Interviewer: The target is the polymerase beta nucleotidyltransferase domain-containing protein from Bacillales.

Target sequence: MKDERREQLLKQLRGIVTDVLDSENVQVYLFGSWARKEEKGSSDIDIAINPGDGEISPKKWLELLEKVEESTIPYNADIVDMKKVNVKLGESIKREGILWKDFKNE

Starting minibinder: NEEERRFRRGVERQLEKGARFFSSPERFDEFLELLIERAARRAPDPAEARRIVLRLIEEFLAQLAQ

The predicted pose of the binder on its target:
Amino acid sequence: MKDERREQLLKQLRGIVTDVLDSENVQVYLFGSWARKEEKGSSDIDIAINPGDGEISPKKWLELLEKVEESTIPYNADIVDMKKVNVKLGESIKREGILWKDFKNE
Amino acid sequence: NEEERRFRRGVERQLEKGARFFSSPERFDEFLELLIERAARRAPDPAEARRIVLRLIEEFLAQLAQ
Repeated sequence: MKDERREQLLKQLRGIVTDVLDSENVQVYLFGSWARKEEKGSSDIDIAINPGDGEISPKKWLELLEKVEESTIPYNADIVDMKKVNVKLGESIKREGILWKDFKNE
Repeated sequence: NEEERRFRRGVERQLEKGARFFSSPERFDEFLELLIERAARRAPDPAEARRIVLRLIEEFLAQLAQ
């Protein structure tokens, strides 16, 4: 499968995630095999949310899952809370992950 | 039936993902309340939807207690 299809899928997913989380003061990263361009045909798309000092609301989280399920994206999105990953993984996400959304500026 | 099986598996996936994501008891309880409401609207049989979801939640929580 070509890079073109990969980029279209990721652009679609990024759009859903950033639209749902637009009102939340969180960072969002793509990480894992899709961020490294090492994904296989059954690879989950790994997304990390960094809520900083806050929390993502369960309502927004469920809305995000519903929107992804309603989409035509044929892969499972695995969404993790960066505050719960081990330190090594958290550092890797910040270093090698692709930032999709940042904290709101002030 | 197949419709019902898809619904049950969908609720189970949401429970698994939510339990991994929400660690505080207050946020997890809020998540469960919202899951019941949203899943009931999507059930193929609305009359049974809430009962099925509650049973799936009970089963899921029992597994966690082991």

Designer: Every structure here is a prediction, and each effect on binding is judged from a computed model of the interface rather than measured.

Interviewer: The first variant combines A19D, F22Y and L34M. On the target, A19 grazes K84, loop residue F22 rests against S57, P58 and W61, and L34 lies on P58 and K59. What happens?

Designer: It is predicted to bind much more weakly than the starting design, which remains our reference. No reliable pose emerges, so I can't separate the effects of the added charge, hydroxyl and flexible side chain.

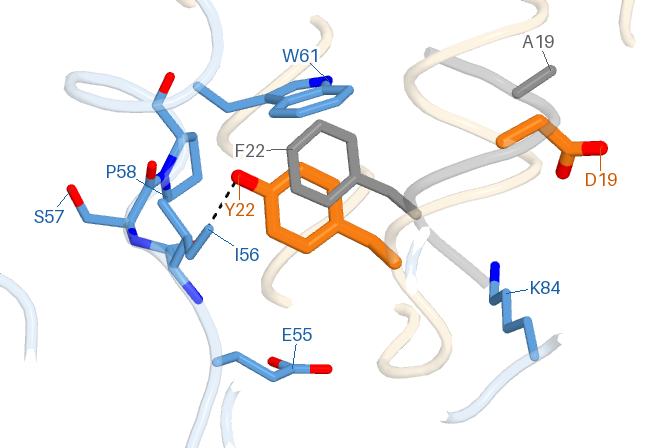
F22Y and A19D near target E55, I56, S57, P58, W61 and K84, with old side chains gray, new ones orange and target residues blue. Here and below, any dashes link polar atoms that lie close in one sampled model; the text follows the consensus of the predictions, so the two can differ.

Interviewer: What about G18M, F21Y and L35M? In the binder's first helix, G18 skims target W61, while F21 nestles among I49, I56, W61, V80 and D81. L35, in the second helix, brushes target L62.

Designer: Predicted binding is far weaker, and the binder's placement is uncertain. Added bulk at 18 or a hydroxyl in the largely nonpolar site around 21 could be responsible, but neither is isolated.

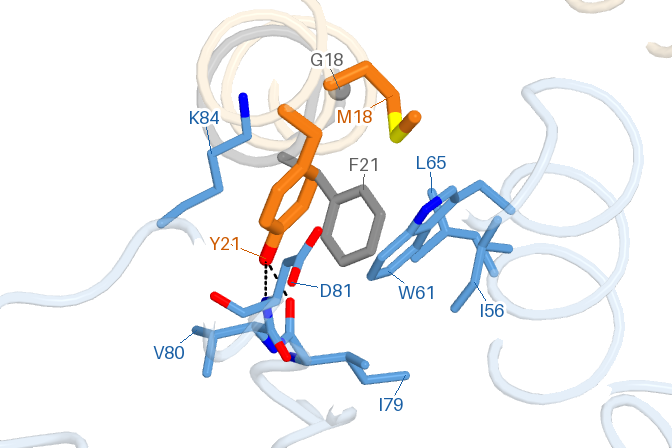
F21Y and G18M with target I56, W61, L65, I79, V80, D81 and K84.

Interviewer: Take K17A, R38K and R42A. K17 lies against target W61 and L65 and hydrogen-bonds to N76 and the A77 backbone. Both arginines form salt bridges with target E66, and R38 also touches L62.

Designer: This variant is also expected to bind much more weakly, with no dependable pose. The alanines cannot make those polar contacts, a plausible cost, though I can't divide the loss among the mutations.

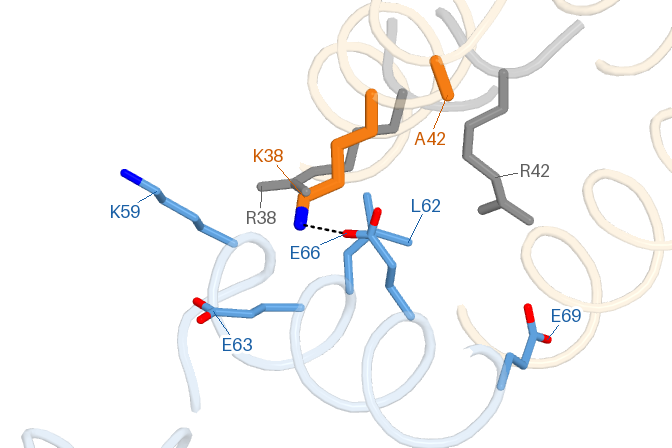
R38K and R42A beside target K59, L62, E63, E66 and E69.

Interviewer: And K17Q, F21Y and L34P? These alter the lysine reaching target N76 and A77, the ring beside W61 and V80, and the leucine on P58 and K59.

Designer: The prediction is weaker binding, without a trustworthy arrangement to inspect. Proline tends to disrupt a helix, so L34P is a suspect, but the other mutations could contribute too.

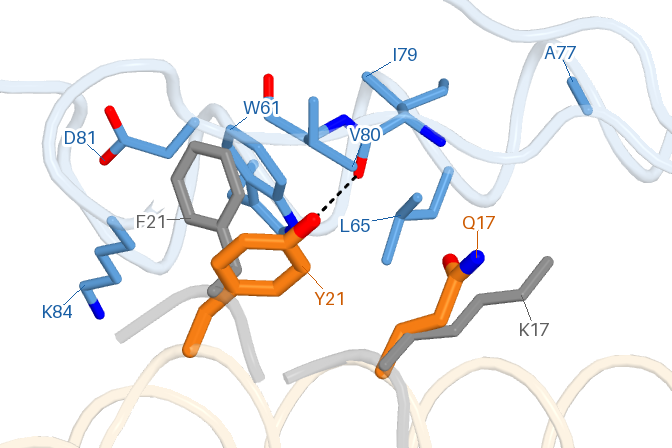
F21Y and K17Q amid target W61, L65, A77, I79, V80, D81 and K84.

Interviewer: What does E30N do alone? E30 sits in the binder's second helix, against target P58.

Designer: Modelled binding becomes much weaker, and the complex is poorly defined. Asparagine is shorter, uncharged and less suited to helices, but the one contact with P58 doesn't explain so large a loss.

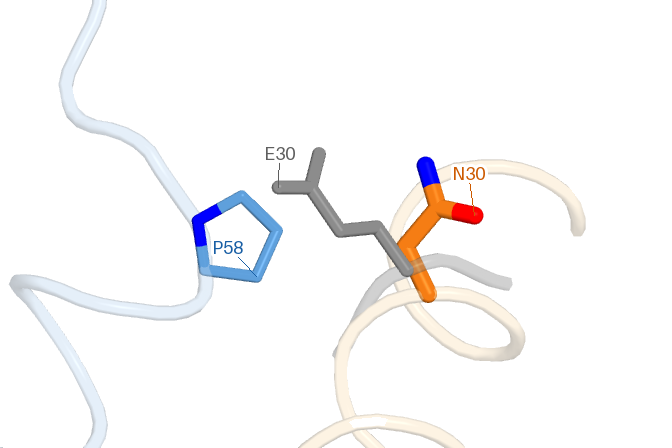
E30N next to target P58.

Interviewer: Suppose A19R, E30Q and R38K come together. The original residues lightly touch target K84, rest on P58, and contact L62 and E66, respectively.

Designer: That is predicted to bind far more weakly. Glutamine keeps roughly the glutamate's shape and lysine keeps the arginine's charge, but with no credible pose and A19R present too, I can't judge either substitution.

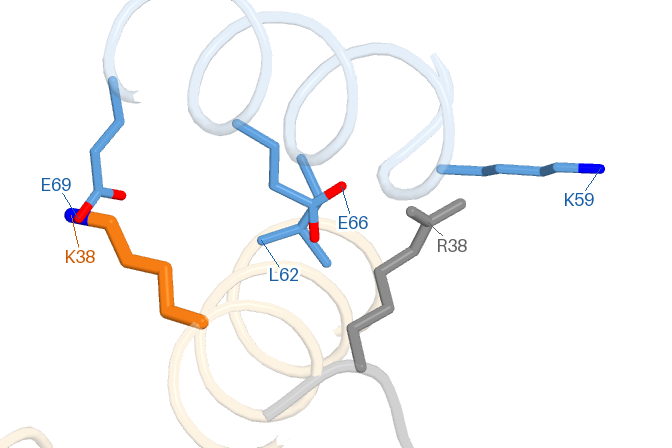
R38K near target K59, L62, E66 and E69, with the variant laid onto the reference pose.

Interviewer: How about F21A, replacing the ring that sits among target I49, I56, W61, V80 and D81?

Designer: Weaker binding is predicted, and the binder finds no convincing position. A methyl group is probably too small to cover this hydrophobic patch.

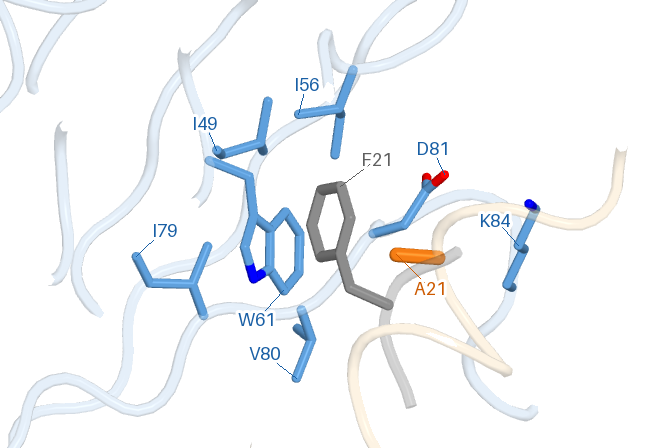
F21A with target I49, I56, W61, I79, V80, D81 and K84.

Interviewer: R42K changes the binder's second helix where it makes a salt bridge to target E66. How does it fare?

Designer: It is predicted to bind about as tightly, so the reference stays. Lysine keeps the bridge, suggesting that either positive side chain serves. Elsewhere, binder R20 loses its backbone hydrogen bond to target K84.

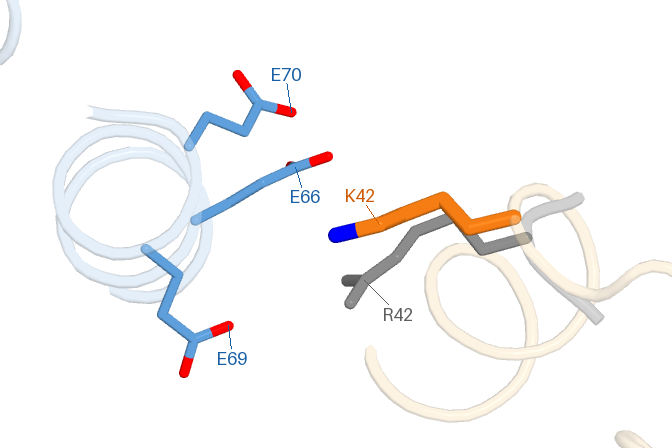
R42K facing target E66, E69 and E70.

Interviewer: And A19K by itself, where the alanine makes only glancing contact with target K84?

Designer: Computed binding is much weaker, with no reliable pose. Repulsion from K84 is conceivable, but the aspartate-containing variant also lost ground. The slight original contact leaves this result unexplained.

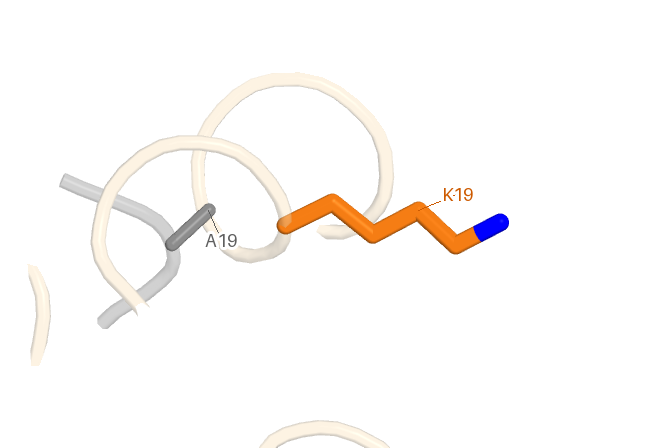
A19K with the variant laid onto the reference pose, where no target residue is close enough to be drawn.

Interviewer: Consider R27Y, E30F and R38K. R27 lies along target E55 and P58, forming a salt bridge with E55. E30 also touches P58, and R38 contacts L62 and E66.

Designer: The combination is predicted to bind much more weakly and gives no clear docking arrangement. Tyrosine cannot keep the E55 salt bridge, and the new rings might crowd P58, but the cause is unresolved.

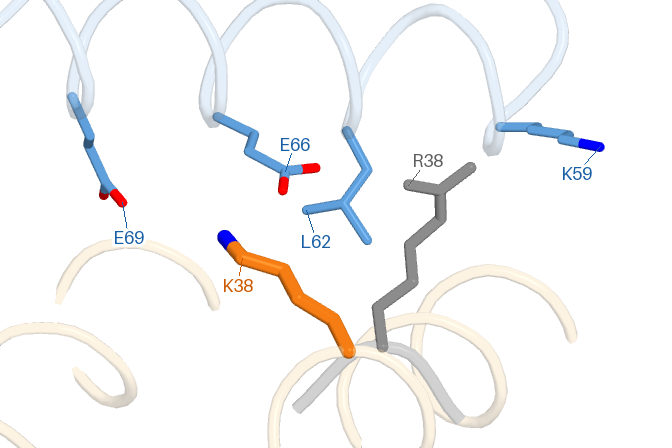
R38K alongside target K59, L62, E66 and E69.

Interviewer: What about F21V, again at the ring surrounded by target I49, I56, W61, V80 and D81?

Designer: This one is predicted to bind much more tightly and becomes the reference. V21 touches target I56 and W61, and makes a backbone hydrogen bond to K84 as R20 loses its own. Binder F22 now reaches I56, S23 hydrogen-bonds to K84, and R41 forms a salt bridge with E66. My inference is that valine keeps hydrophobic contact that alanine cannot, while letting the binder settle better than the bulky ring does.

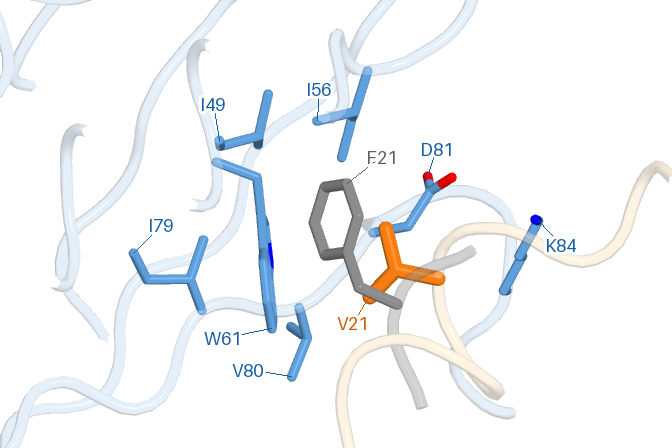
F21V among target I49, I56, W61, I79, V80, D81 and K84.

Interviewer: From there, V21L enlarges the side chain touching target I56 and W61. What follows?

Designer: Leucine is predicted to bind more weakly, so valine stays. L21 retains W61 and the backbone bond to K84, but trades I56 for V80 and D81, which phenylalanine also touched. The site seems to suit an intermediate size, larger than alanine and more compact than leucine.

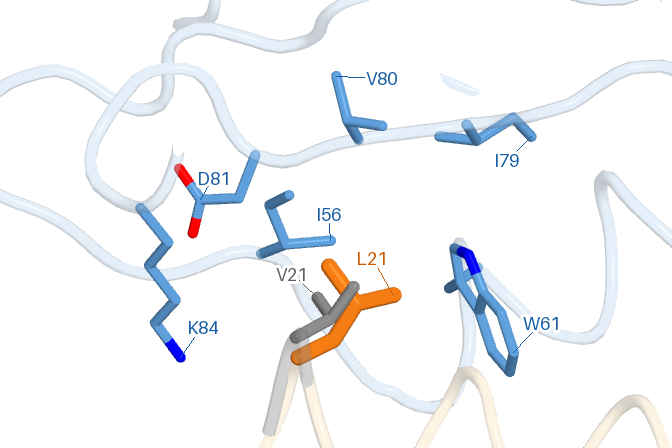
V21L with target I56, W61, I79, V80, D81 and K84.

Interviewer: Now F22M, R38S and V53A. F22 covers target I56, S57, P58 and W61. R38 lies on L62 and E63 and pairs with E66. V53, in the binder's third helix, has no persistent target contact.

Designer: Together they are predicted to bind more tightly, and all three enter the reference. M22 rests on target P58 and W61, with a backbone hydrogen bond to K84. S38 hydrogen-bonds to E66, and A53 stays out of the interface.

Binder R20 regains its backbone bond to K84, while V21 and S23 lose their bonds there. K17 shifts from target W61 to L65 and hydrogen-bonds to N76. Flexible methionine may ease the loop's fit, but no mutation can take sole credit.

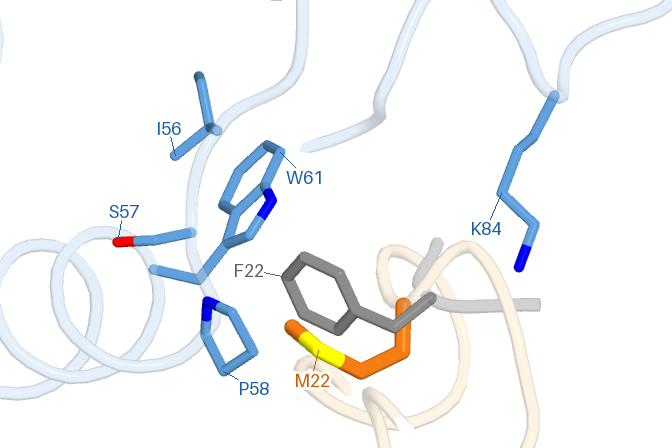
F22M beside target I56, S57, P58, W61 and K84.

Interviewer: What of S23L, F31M and R42K? Here loop residue S23 hydrogen-bonds to target E55, F31 presses against L62 and L65, and R42 only skirts E66 and E70.

Designer: Predicted binding weakens sharply, and no dependable pose remains. R42K was tolerated alone in an earlier background, so I suspect the loss of the serine hydroxyl or the aromatic ring, without being able to choose.

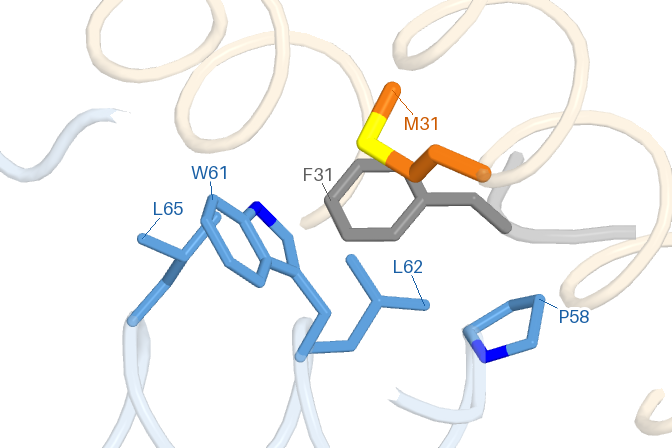
F31M near target P58, W61, L62 and L65.

Interviewer: Q14I changes a residue in the binder's first helix that leans on target L65. What is the call?

Designer: Tighter binding is predicted, and I14 is carried forward. It touches L65, E66 and E69 on the target. Binder R27 also gains a hydrogen bond to the I56 backbone, and F31 gains contact with W61. Isoleucine probably suits the leucine and the glutamates' carbon stems better than a polar amide does.

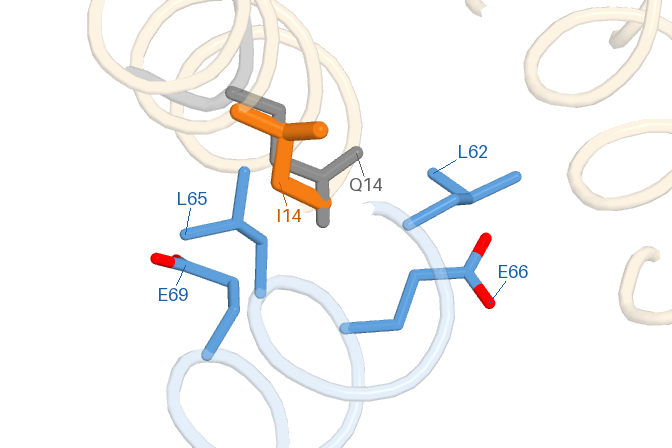
Q14I against target L62, L65, E66 and E69.

Interviewer: And A39R, at a second-helix position with no lasting target contact?

Designer: Predicted binding is essentially unchanged, and the reference keeps alanine. R39 lies against target E66 and forms salt bridges with E66 and E70. Such bridges may gain little because they compete with water and restrict a flexible side chain.

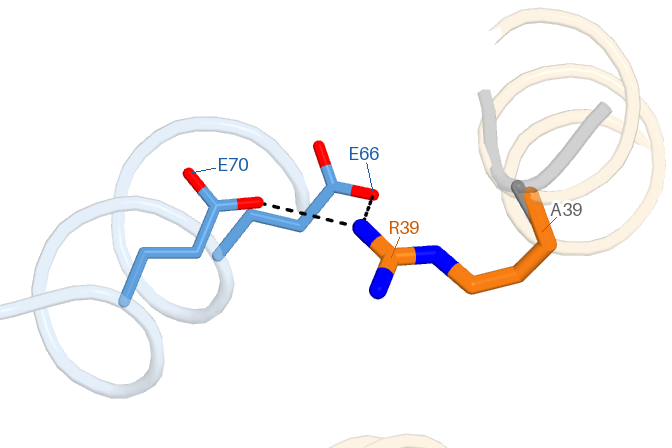
A39R with target E66 and E70.

Interviewer: How does S23G fare? In the current reference, this loop serine only brushes target E55.

Designer: It is expected to bind about equally well, so serine stays. G23 grazes target K84, and the backbone bonding to K84 passes from binder R20 and M22 to V21. F31 also loses contact with W61. The loop appears able to rearrange at little net cost.

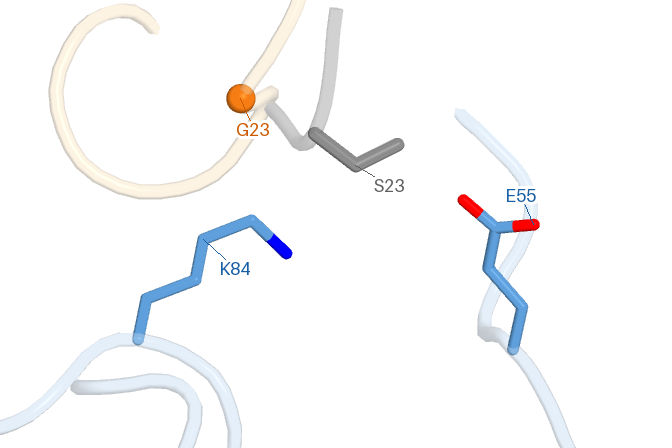
S23G near target E55 and K84.

Interviewer: What about G10Y, in the first helix, where glycine scarcely meets target E69?

Designer: There is no appreciable change in predicted binding, and it isn't adopted. Y10 spreads over target E66, E69 and E70 and hydrogen-bonds to E70, while binder K17 gains a salt bridge with E69. Covering these acidic residues may cost about as much in lost hydration as it returns.

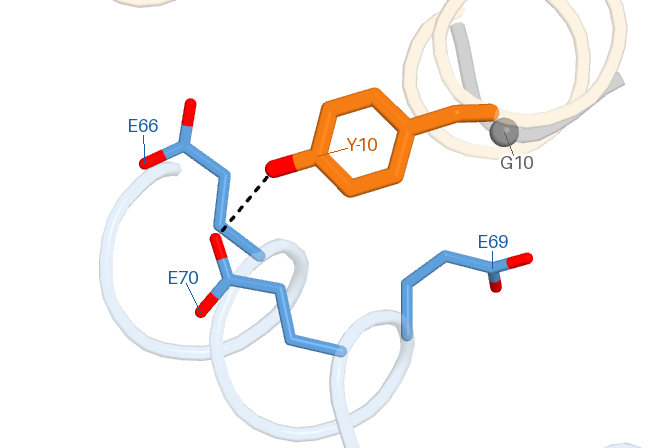
G10Y alongside target E66, E69 and E70.

Interviewer: R42E reverses a charge. In this reference, R42 forms salt bridges with target E66 and E70. What happens?

Designer: The variant is predicted to bind about as tightly, and the reference is retained. The bridges disappear and E42 sits near the like-charged E70. Together with the lysine result, that suggests the charge at this position contributes little.

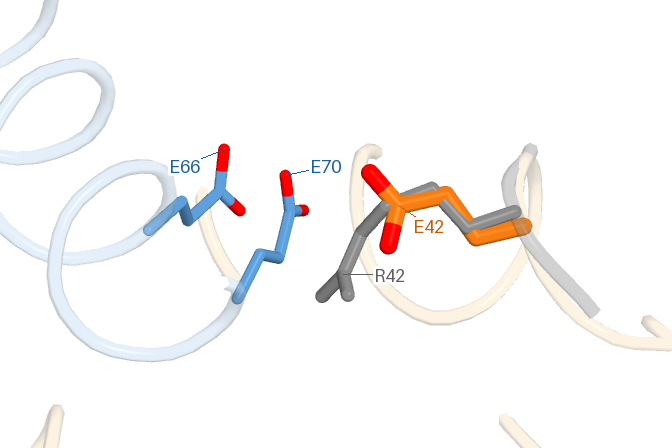
R42E facing target E66 and E70.

Interviewer: Which design comes out best overall?

Designer: The one carrying Q14I, F21V, F22M, R38S and V53A. It is predicted to bind much more tightly than the start, with a confidently modelled interface.

Final sequence: NEEERRFRRGVERILEKGARVMSSPERFDEFLELLIESAARRAPDPAEARRIALRLIEEFLAQLAQ

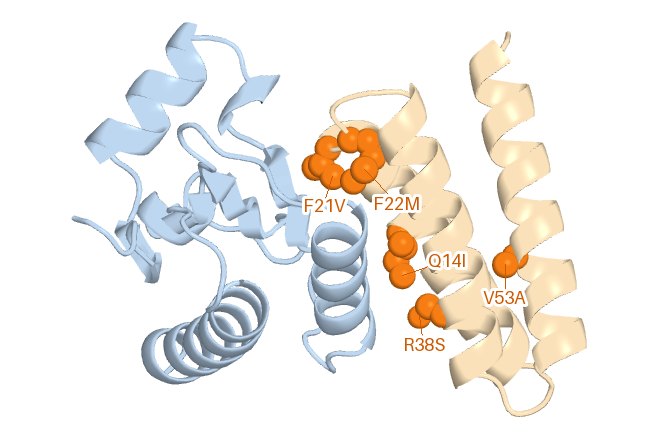
The whole final complex, with the target pale blue, the binder pale orange and side chains that differ from the start as orange spheres.

Interviewer: So what does this target want from a binder?

Designer: The predictions favor well-fitted hydrophobic side chains along target P58, W61, L62 and L65. The clearest preferences are compact valine at binder position 21, against W61, and isoleucine at 14, against L65. Binder M22, F31, L34 and L35 complete that surface, though their individual contributions aren't isolated.

Polar binder residues surround it. R13 pairs with target E69, K17 bonds to N76 and the A77 backbone, R20 pairs with D78, and R27 holds E55 and the I56 backbone. R20 and M22 make backbone bonds to K84, and S38 hydrogen-bonds to E66.

The predictions argue against alanine, leucine or phenylalanine in place of V21 and, in the starting background, against lysine at 19 or asparagine at 30. Adding contacts to target E66 and E70 from binder positions 10 or 39 brings no clear predicted gain, and position 42 tolerates either charge. Shape at the hydrophobic patch appears to matter more than extra salt bridges.